User: This nanobody covers a surface of strands and adjoining loops on its target, a DUF481 domain-containing protein from Verrucomicrobiota. What is that surface like?

Target: MKYLAGLGGIFCACSSVAFAEVDSEIPLGIEAVTGLRTDYVHRGFQLAESALDFQLEAEIILSNNNSLSLGFAHLSESGEDFNETWSYLEFSHSFNKHLTSGASFTYRDRNESILQGGFDLGLFTSYSINDVWRWRNELNFDLGVDGVYLNTELEWSQIISNKSFVTIKAGLSWVSEYLERDGLNDFHTRLTYTYALSDQVSFTPFIGSSIQIEDKDADDILYGGLWFEVIF

Starting nanobody: EVQLVESGGGLVQAGGSLRLSCAASGFKFGMFDMDWYRQAPGKQRVVVASITGLGIIDYSNSVKGRFTISRDNAKNTVYLQMNSLKPEDTAVYYCAATRIGRTYFLYLYWGQGTQVTVSS

Predicted starting complex, target first:
Amino acid sequence: MKYLAGLGGIFCACSSVAFAEVDSEIPLGIEAVTGLRTDYVHRGFQLAESALDFQLEAEIILSNNNSLSLGFAHLSESGEDFNETWSYLEFSHSFNKHLTSGASFTYRDRNESILQGGFDLGLFTSYSINDVWRWRNELNFDLGVDGVYLNTELEWSQIISNKSFVTIKAGLSWVSEYLERDGLNDFHTRLTYTYALSDQVSFTPFIGSSIQIEDKDADDILYGGLWFEVIF
Amino acid sequence: EVQLVESGGGLVQAGGSLRLSCAASGFKFGMFDMDWYRQAPGKQRVVVASITGLGIIDYSNSVKGRFTISRDNAKNTVYLQMNSLKPEDTAVYYCAATRIGRTYFLYLYWGQGTQVTVSS
Repeated sequence: MKYLAGLGGIFCACSSVAFAEVDSEIPLGIEAVTGLRTDYVHRGFQLAESALDFQLEAEIILSNNNSLSLGFAHLSESGEDFNETWSYLEFSHSFNKHLTSGASFTYRDRNESILQGGFDLGLFTSYSINDVWRWRNELNFDLGVDGVYLNTELEWSQIISNKSFVTIKAGLSWVSEYLERDGLNDFHTRLTYTYALSDQVSFTPFIGSSIQIEDKDADDILYGGLWFEVIF
Repeated sequence: EVQLVESGGGLVQAGGSLRLSCAASGFKFGMFDMDWYRQAPGKQRVVVASITGLGIIDYSNSVKGRFTISRDNAKNTVYLQMNSLKPEDTAVYYCAATRIGRTYFLYLYWGQGTQVTVSS
């Protein structure tokens, strides 16, 4: 999946940092995503080839500066037995126009995987340098493998037209006791192009990479895919 | 259907004031960041003021101290109070709504624009 913890982590999901006004109706936003991809890479590990994914997220604005997100996702490898279901809860706090930080709690259920599923505790910081550049950092304690994952990413986003935009990310990760990996883990990138098909529906082709550094026996990975997104 | 409709533009003398409004419909306004952009003749469209869903506000240096952005989520409306107007503020002013989703997807909606002309 996408970067819930650097390569599909929930840290990439938070678009709107909460407001406000408590009235008789709690502000709630819902996004659904479905797609297909050539490879599923999680924290520098290739867990599947040729996969379908589905994701649903609800974001609740709790007060000024605070939001809560809940999400579910499922990914299945085409024609093989691998699948992953995960759910998460993420709390975000915005300190000012630049700085947002938060914490997450994730549970992953994986069958037939080199990475054992389980609970994952995360902390993140997102710093908006300006209108187009963002610097994101995350630290995850993966209780399924008893390992630690640290990631730093720089993101550039540019509006192309009234209906489209491009995003490029590049990042480095470090791991400790993460299966057989210790140290500088990977260099990873992703390029996305998003086009609005309607007011609530869009589609996003993407391409990405994970260049292995610590694990000399692992292959570098180049992947691509398509997402379709709906907001409610 | 998503709509952003600006109003409140017009002709005003230098030093004067105008209040722009942008009424939104067709989307969950409270979940979106709202921006005011302007486009002077022959120039690129640039942001002048922003207010997030959190209520966090930012201004361009050219308008800081003179313009005030606000939003009323109960009325699905964002405002731009423009004081101490200068001829350099002459432009078409656009309301924009943005949201970055889980995939770094940006939802971007634009209004039709309202003309502001500041005479000397």

Reply: The target's strands mix acidic residues, including Glu31, Glu57, Glu59 and Glu229, with hydrophobic ones such as Ile61, Phe165 and Ile231. Its loops contribute Asn65, Lys97 and Asp199. Numbering is sequential along each chain and follows no antibody scheme. All structures and outcomes here are computed, and none has been tested experimentally.

User: What does M31V do in CDR1?

Reply: It is predicted to bind more weakly. The binder's Met31 lies against target Pro27, Leu28, Gly29, Glu59 and Ile61, whereas the valine variant cannot be placed reliably. A short, branched side chain probably fails to span that patch. The starting design remains the parent, meaning the best so far.

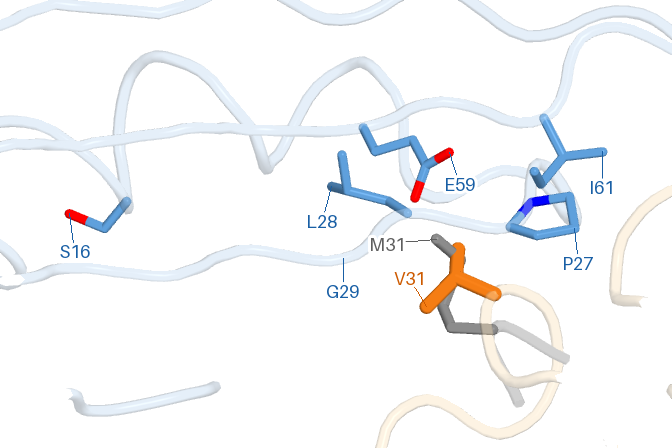
M31V near target Pro27, Leu28, Glu59 and Ile61, with the old side chain gray, the new one orange and target residues blue. Throughout, dashed lines are the polar contacts of just the one model drawn; the description keeps to bonds found in a majority of the models.

User: And Y104G, in CDR3?

Reply: The calculation favors it, and it becomes the parent. The tyrosine rests on target Glu155, Thr167 and Lys169, while glycine only grazes Phe165. Elsewhere, binder Leu54 gains a backbone-to-backbone hydrogen bond with target Asn65. Lost packing does not explain a gain, though glycine may let the loop settle more comfortably.

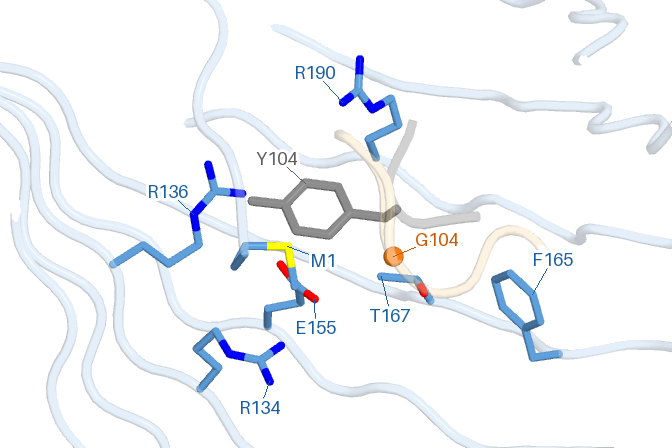
Y104G beside target Glu155, Phe165 and Thr167.

User: How does D58E/Y107L compare?

Reply: It is inferior by the score, so the parent stays. In CDR2, Asp58 forms a salt bridge with target Lys97. In CDR3, Tyr107 contacts target Gln200, Ser202 and Ile231 and hydrogen-bonds to the backbone of Gln200 and Glu229. The variant has no dependable pose, and neither mutation can be blamed alone.

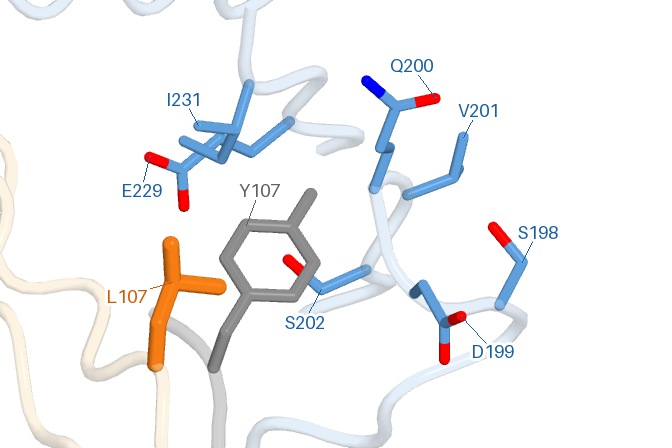
Y107L, from D58E/Y107L, with target Gln200, Ser202, Glu229 and Ile231.

User: What about I56P in CDR2?

Reply: Predicted binding is about the same, and the mutation is not kept. Proline meets target Ser94, Asn96 and Lys97, as isoleucine does. Binder Thr52 and Leu54 gain packing nearby while Asp58 loses its salt bridge, changes that may offset each other.

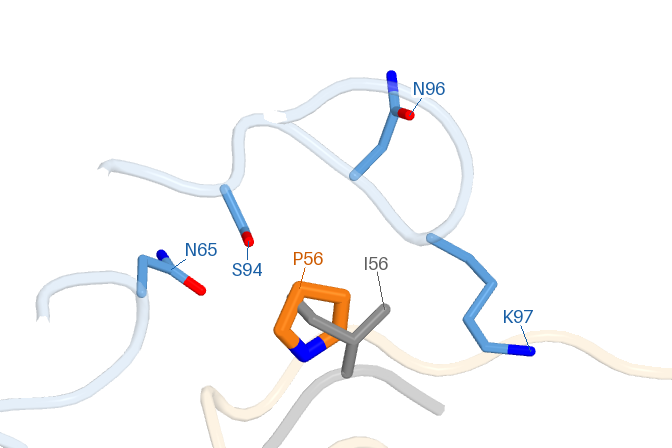
I56P next to target Ser94, Asn96 and Lys97.

User: What happens with R99V in CDR3?

Reply: It is predicted to diminish binding sharply, so arginine stays. The parent's Arg99 only brushes target Gly29, Ile30, Glu31, Ile231 and Phe232, yet with valine no convincing complex emerges. Such light contacts hardly account for the loss, although a long, positive side chain may matter near the acidic Glu31.

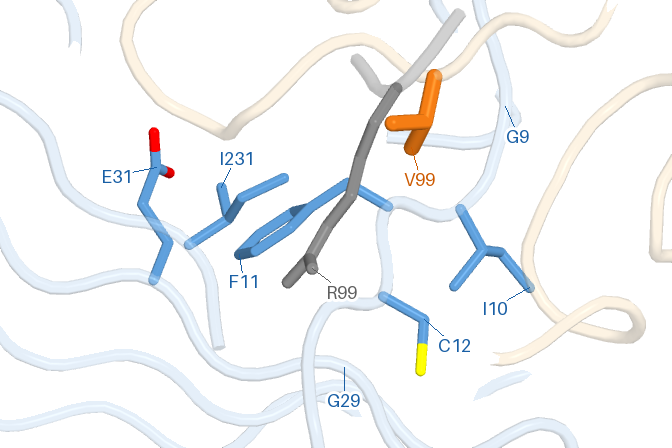
R99V with target Gly29, Glu31 and Ile231.

User: How does K28N/D58E fare?

Reply: This variant is predicted to bind more tightly, and both mutations are carried forward. In CDR1, Asn28 retains lysine's contact with target Phe232 and adds hydrogen bonds to the backbone of Leu28 and Phe232. Binder Glu58 keeps the salt bridge to target Lys97 without aspartate's proximity to the like-charged Asp131. Binder Tyr107 also gains hydrogen bonds to target Ser202 and Glu229. Added bonding and less repulsion could both help, but the two mutations' contributions cannot be separated.

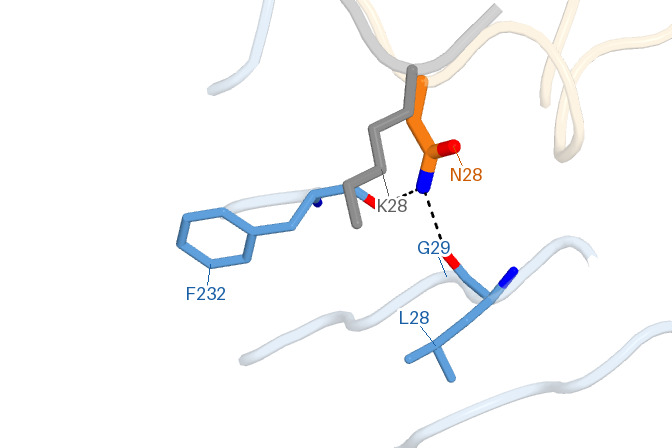
K28N, from K28N/D58E, beside target Leu28, Gly29 and Phe232.

User: And G101A in CDR3?

Reply: It is disfavored by the calculation and set aside. Glycine lightly touches target Glu31 and Glu229, and alanine also reaches Ile231. Binder Tyr107 gains contact with target Asp199 but loses its packing against Ser202 and its hydrogen bond to Glu229. Even a methyl group seems to disturb how the loop sits.

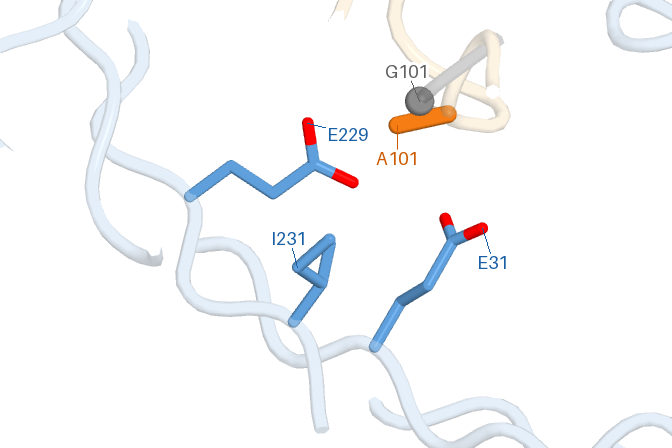
G101A among target Glu31, Glu229 and Ile231.

User: What does G101D do?

Reply: It is predicted to bind far more weakly, leaving the parent unchanged. No reliable pose is found, but aspartate would plausibly bring both bulk and repelling charge to the spot where glycine skims target Glu31 and Glu229.

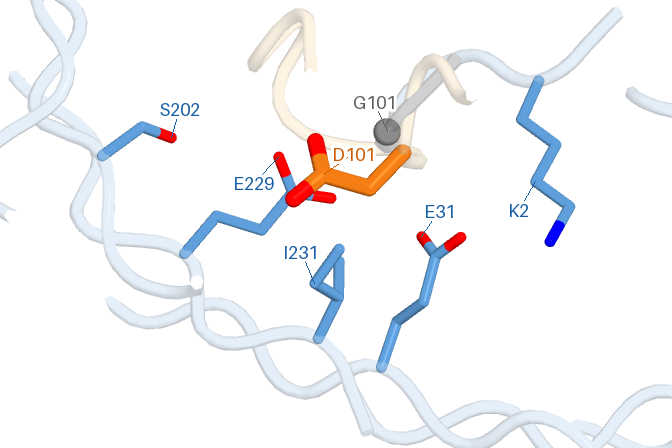
G101D laid onto the parent's pose, near target Glu31, Ser202, Glu229 and Ile231.

User: How does I56P do on the current parent?

Reply: It is roughly level by the score, so isoleucine remains. Proline keeps the contacts with target Ser94, Asn96 and Lys97 but drops Asn65. Binder Thr52 and Leu54 again gain packing, while CDR3 loses some contacts. Either nonpolar side chain appears to suit this spot.

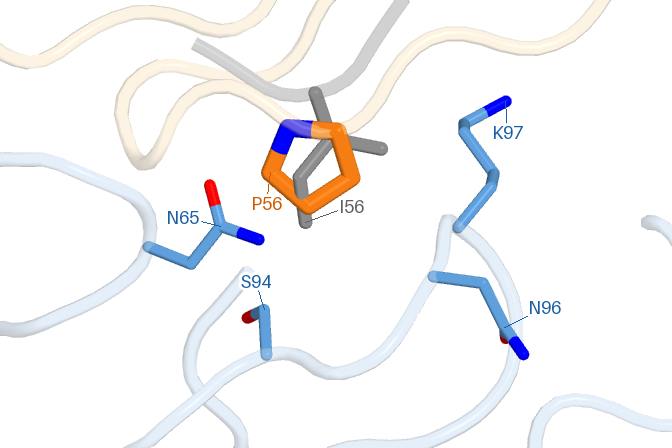
I56P with target Asn65, Ser94, Asn96 and Lys97.

User: What about G101Q?

Reply: The calculation strongly disfavors it, and glycine is retained beside target Glu31 and Glu229. This variant cannot be positioned with confidence either. Since glutamine is neutral, size looks like a problem here even without charge repulsion.

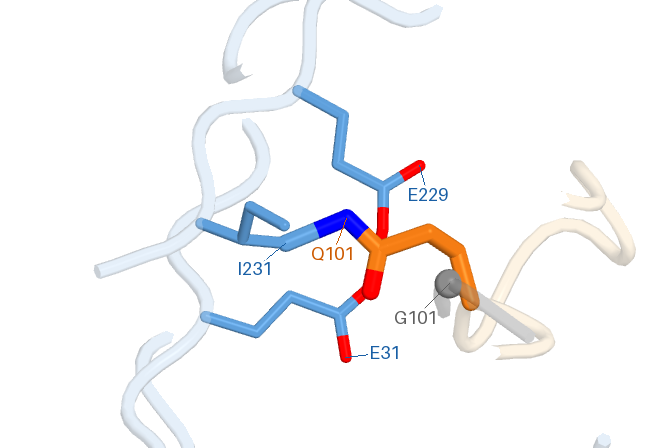
G101Q near target Glu31, Glu229 and Ile231.

User: What is the effect of G53K in CDR2?

Reply: It is predicted to boost binding greatly, giving a new parent. Glycine scarcely reaches target Ile61, whereas lysine lies against it and forms a salt bridge with Glu59. Binder Arg99 also gains a hydrogen bond to the backbone of target Ile30. Lysine seems to match both features of this patch, with a hydrocarbon stem for the isoleucine and a positive tip for the glutamate.

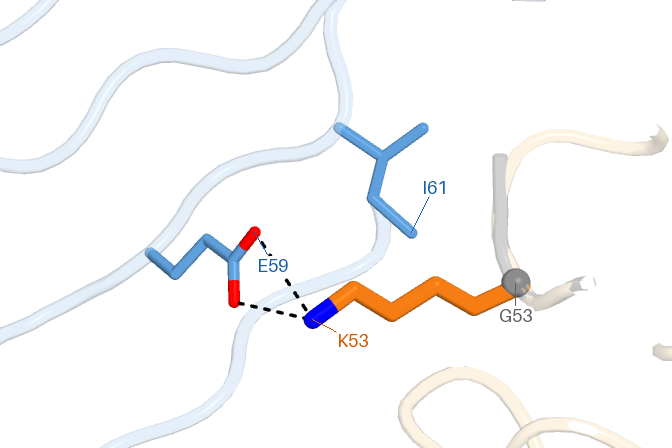
G53K beside target Glu59 and Ile61.

User: And Y107L by itself?

Reply: It is superior by the score and joins the parent. Tyrosine's hydrogen bonds to target Ser202 and Glu229 disappear, while leucine keeps the Ile231 contact and meets Asp199. Binder Ile100 now touches target Phe165, binder Phe105 reaches target Gln200, and the backbone of binder Thr103 bonds to target Thr194, though binder Val2 and Asn28 lose contacts. The smaller side chain may let CDR3 seat better. The same mutation is disfavored when paired with D58E on an earlier parent, so its effect appears to depend on the surrounding sequence.

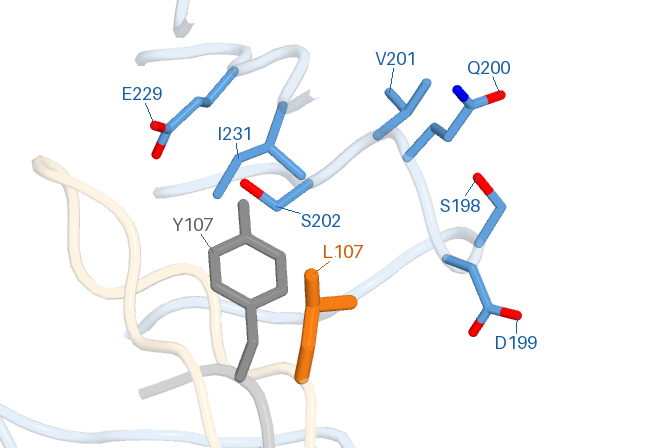
Y107L with target Asp199, Ser202, Glu229 and Ile231.

User: How does G101R compare?

Reply: It is far inferior by the score and is not kept. Glycine lightly contacts target Glu31, Glu229 and Ile231. Arginine leans on Ile231 without pairing with either glutamate, and the pose shifts. Binder Phe105 gains some packing, but Ile100 and Thr103 lose some, and Arg102 loses its backbone hydrogen bond to target Glu229. With small, acidic, neutral and basic replacements all disfavored, this position probably needs glycine's small size or backbone freedom.

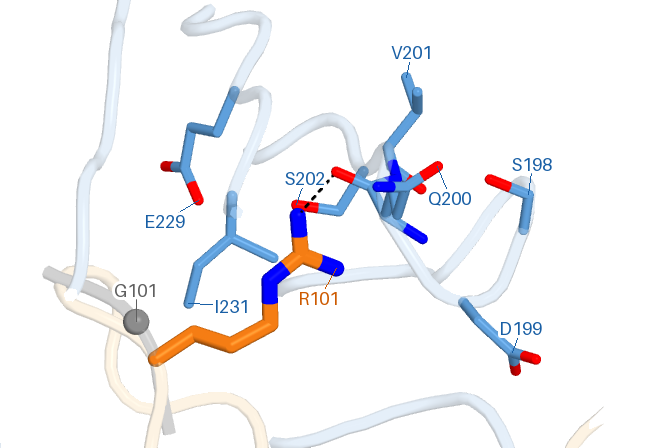
G101R near target Ser202, Glu229 and Ile231.

User: What does T98D/F105N do in CDR3?

Reply: It is predicted to bind much more weakly, so the parent stands. Binder position 98 has no lasting target contact with either residue. The binder's Phe105 spreads over target Ala196, Gln200, Val201, Ser202, Glu229 and Ile231, while asparagine touches Thr194 and Glu229 and hydrogen-bonds to Ser202 and Glu229. Binder Ile100 and Arg102 lose contacts, despite gains outside CDR3. Losing the ring's broad packing is a plausible cause, but the aspartate could also alter the loop, and neither mutation is tested alone.

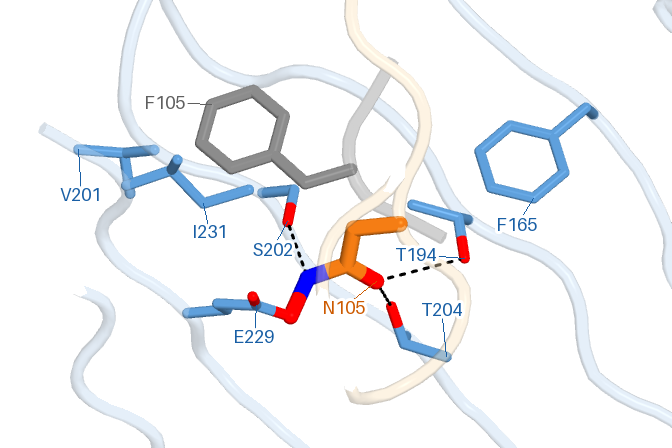
F105N, from T98D/F105N, with target Thr194, Ser202, Glu229 and Ile231.

User: Which design is best overall?

Reply: The one carrying K28N/G53K/D58E/Y104G/Y107L. It is predicted to bind far more tightly than the start, with a confidently modelled interface.

Its sequence: EVQLVESGGGLVQAGGSLRLSCAASGFNFGMFDMDWYRQAPGKQRVVVASITKLGIIEYSNSVKGRFTISRDNAKNTVYLQMNSLKPEDTAVYYCAATRIGRTGFLLLYWGQGTQVTVSS

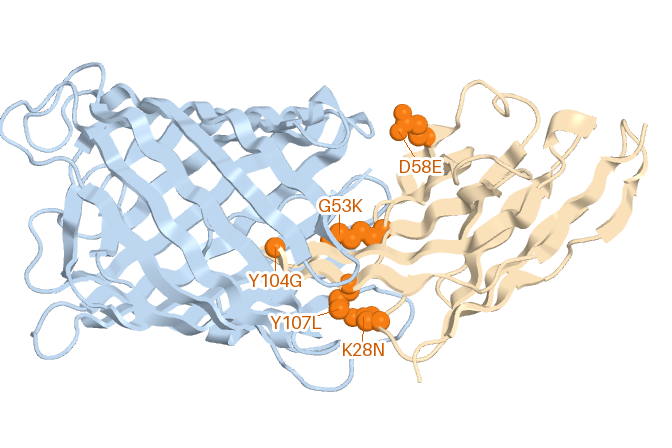
The whole final complex, with the target pale blue, the binder pale orange and side chains that differ from the start as orange spheres.

User: What does this target want from a binder?

Reply: The predictions favor complementary charges surrounded by nonpolar packing. Binder Lys53, Arg99 and Arg102 pair with target Glu59, Glu31 and Glu57, respectively, while an acidic residue at binder position 58 meets target Lys97.

For packing, they favor the binder's long Met31, leucine at 107 in this sequence context, and probably the aromatic Phe105. Position 56 accepts isoleucine or proline. Binder Asn28 and Leu54 hydrogen-bond to the target's backbone, and binder Thr103 bonds to target Thr194, Thr204 and Glu229.

Within CDR3, the predictions prefer glycine to tyrosine at 104. They argue against valine at binder positions 31 and 99, against the T98D/F105N pair, and against every side chain tried at 101, especially those larger than alanine.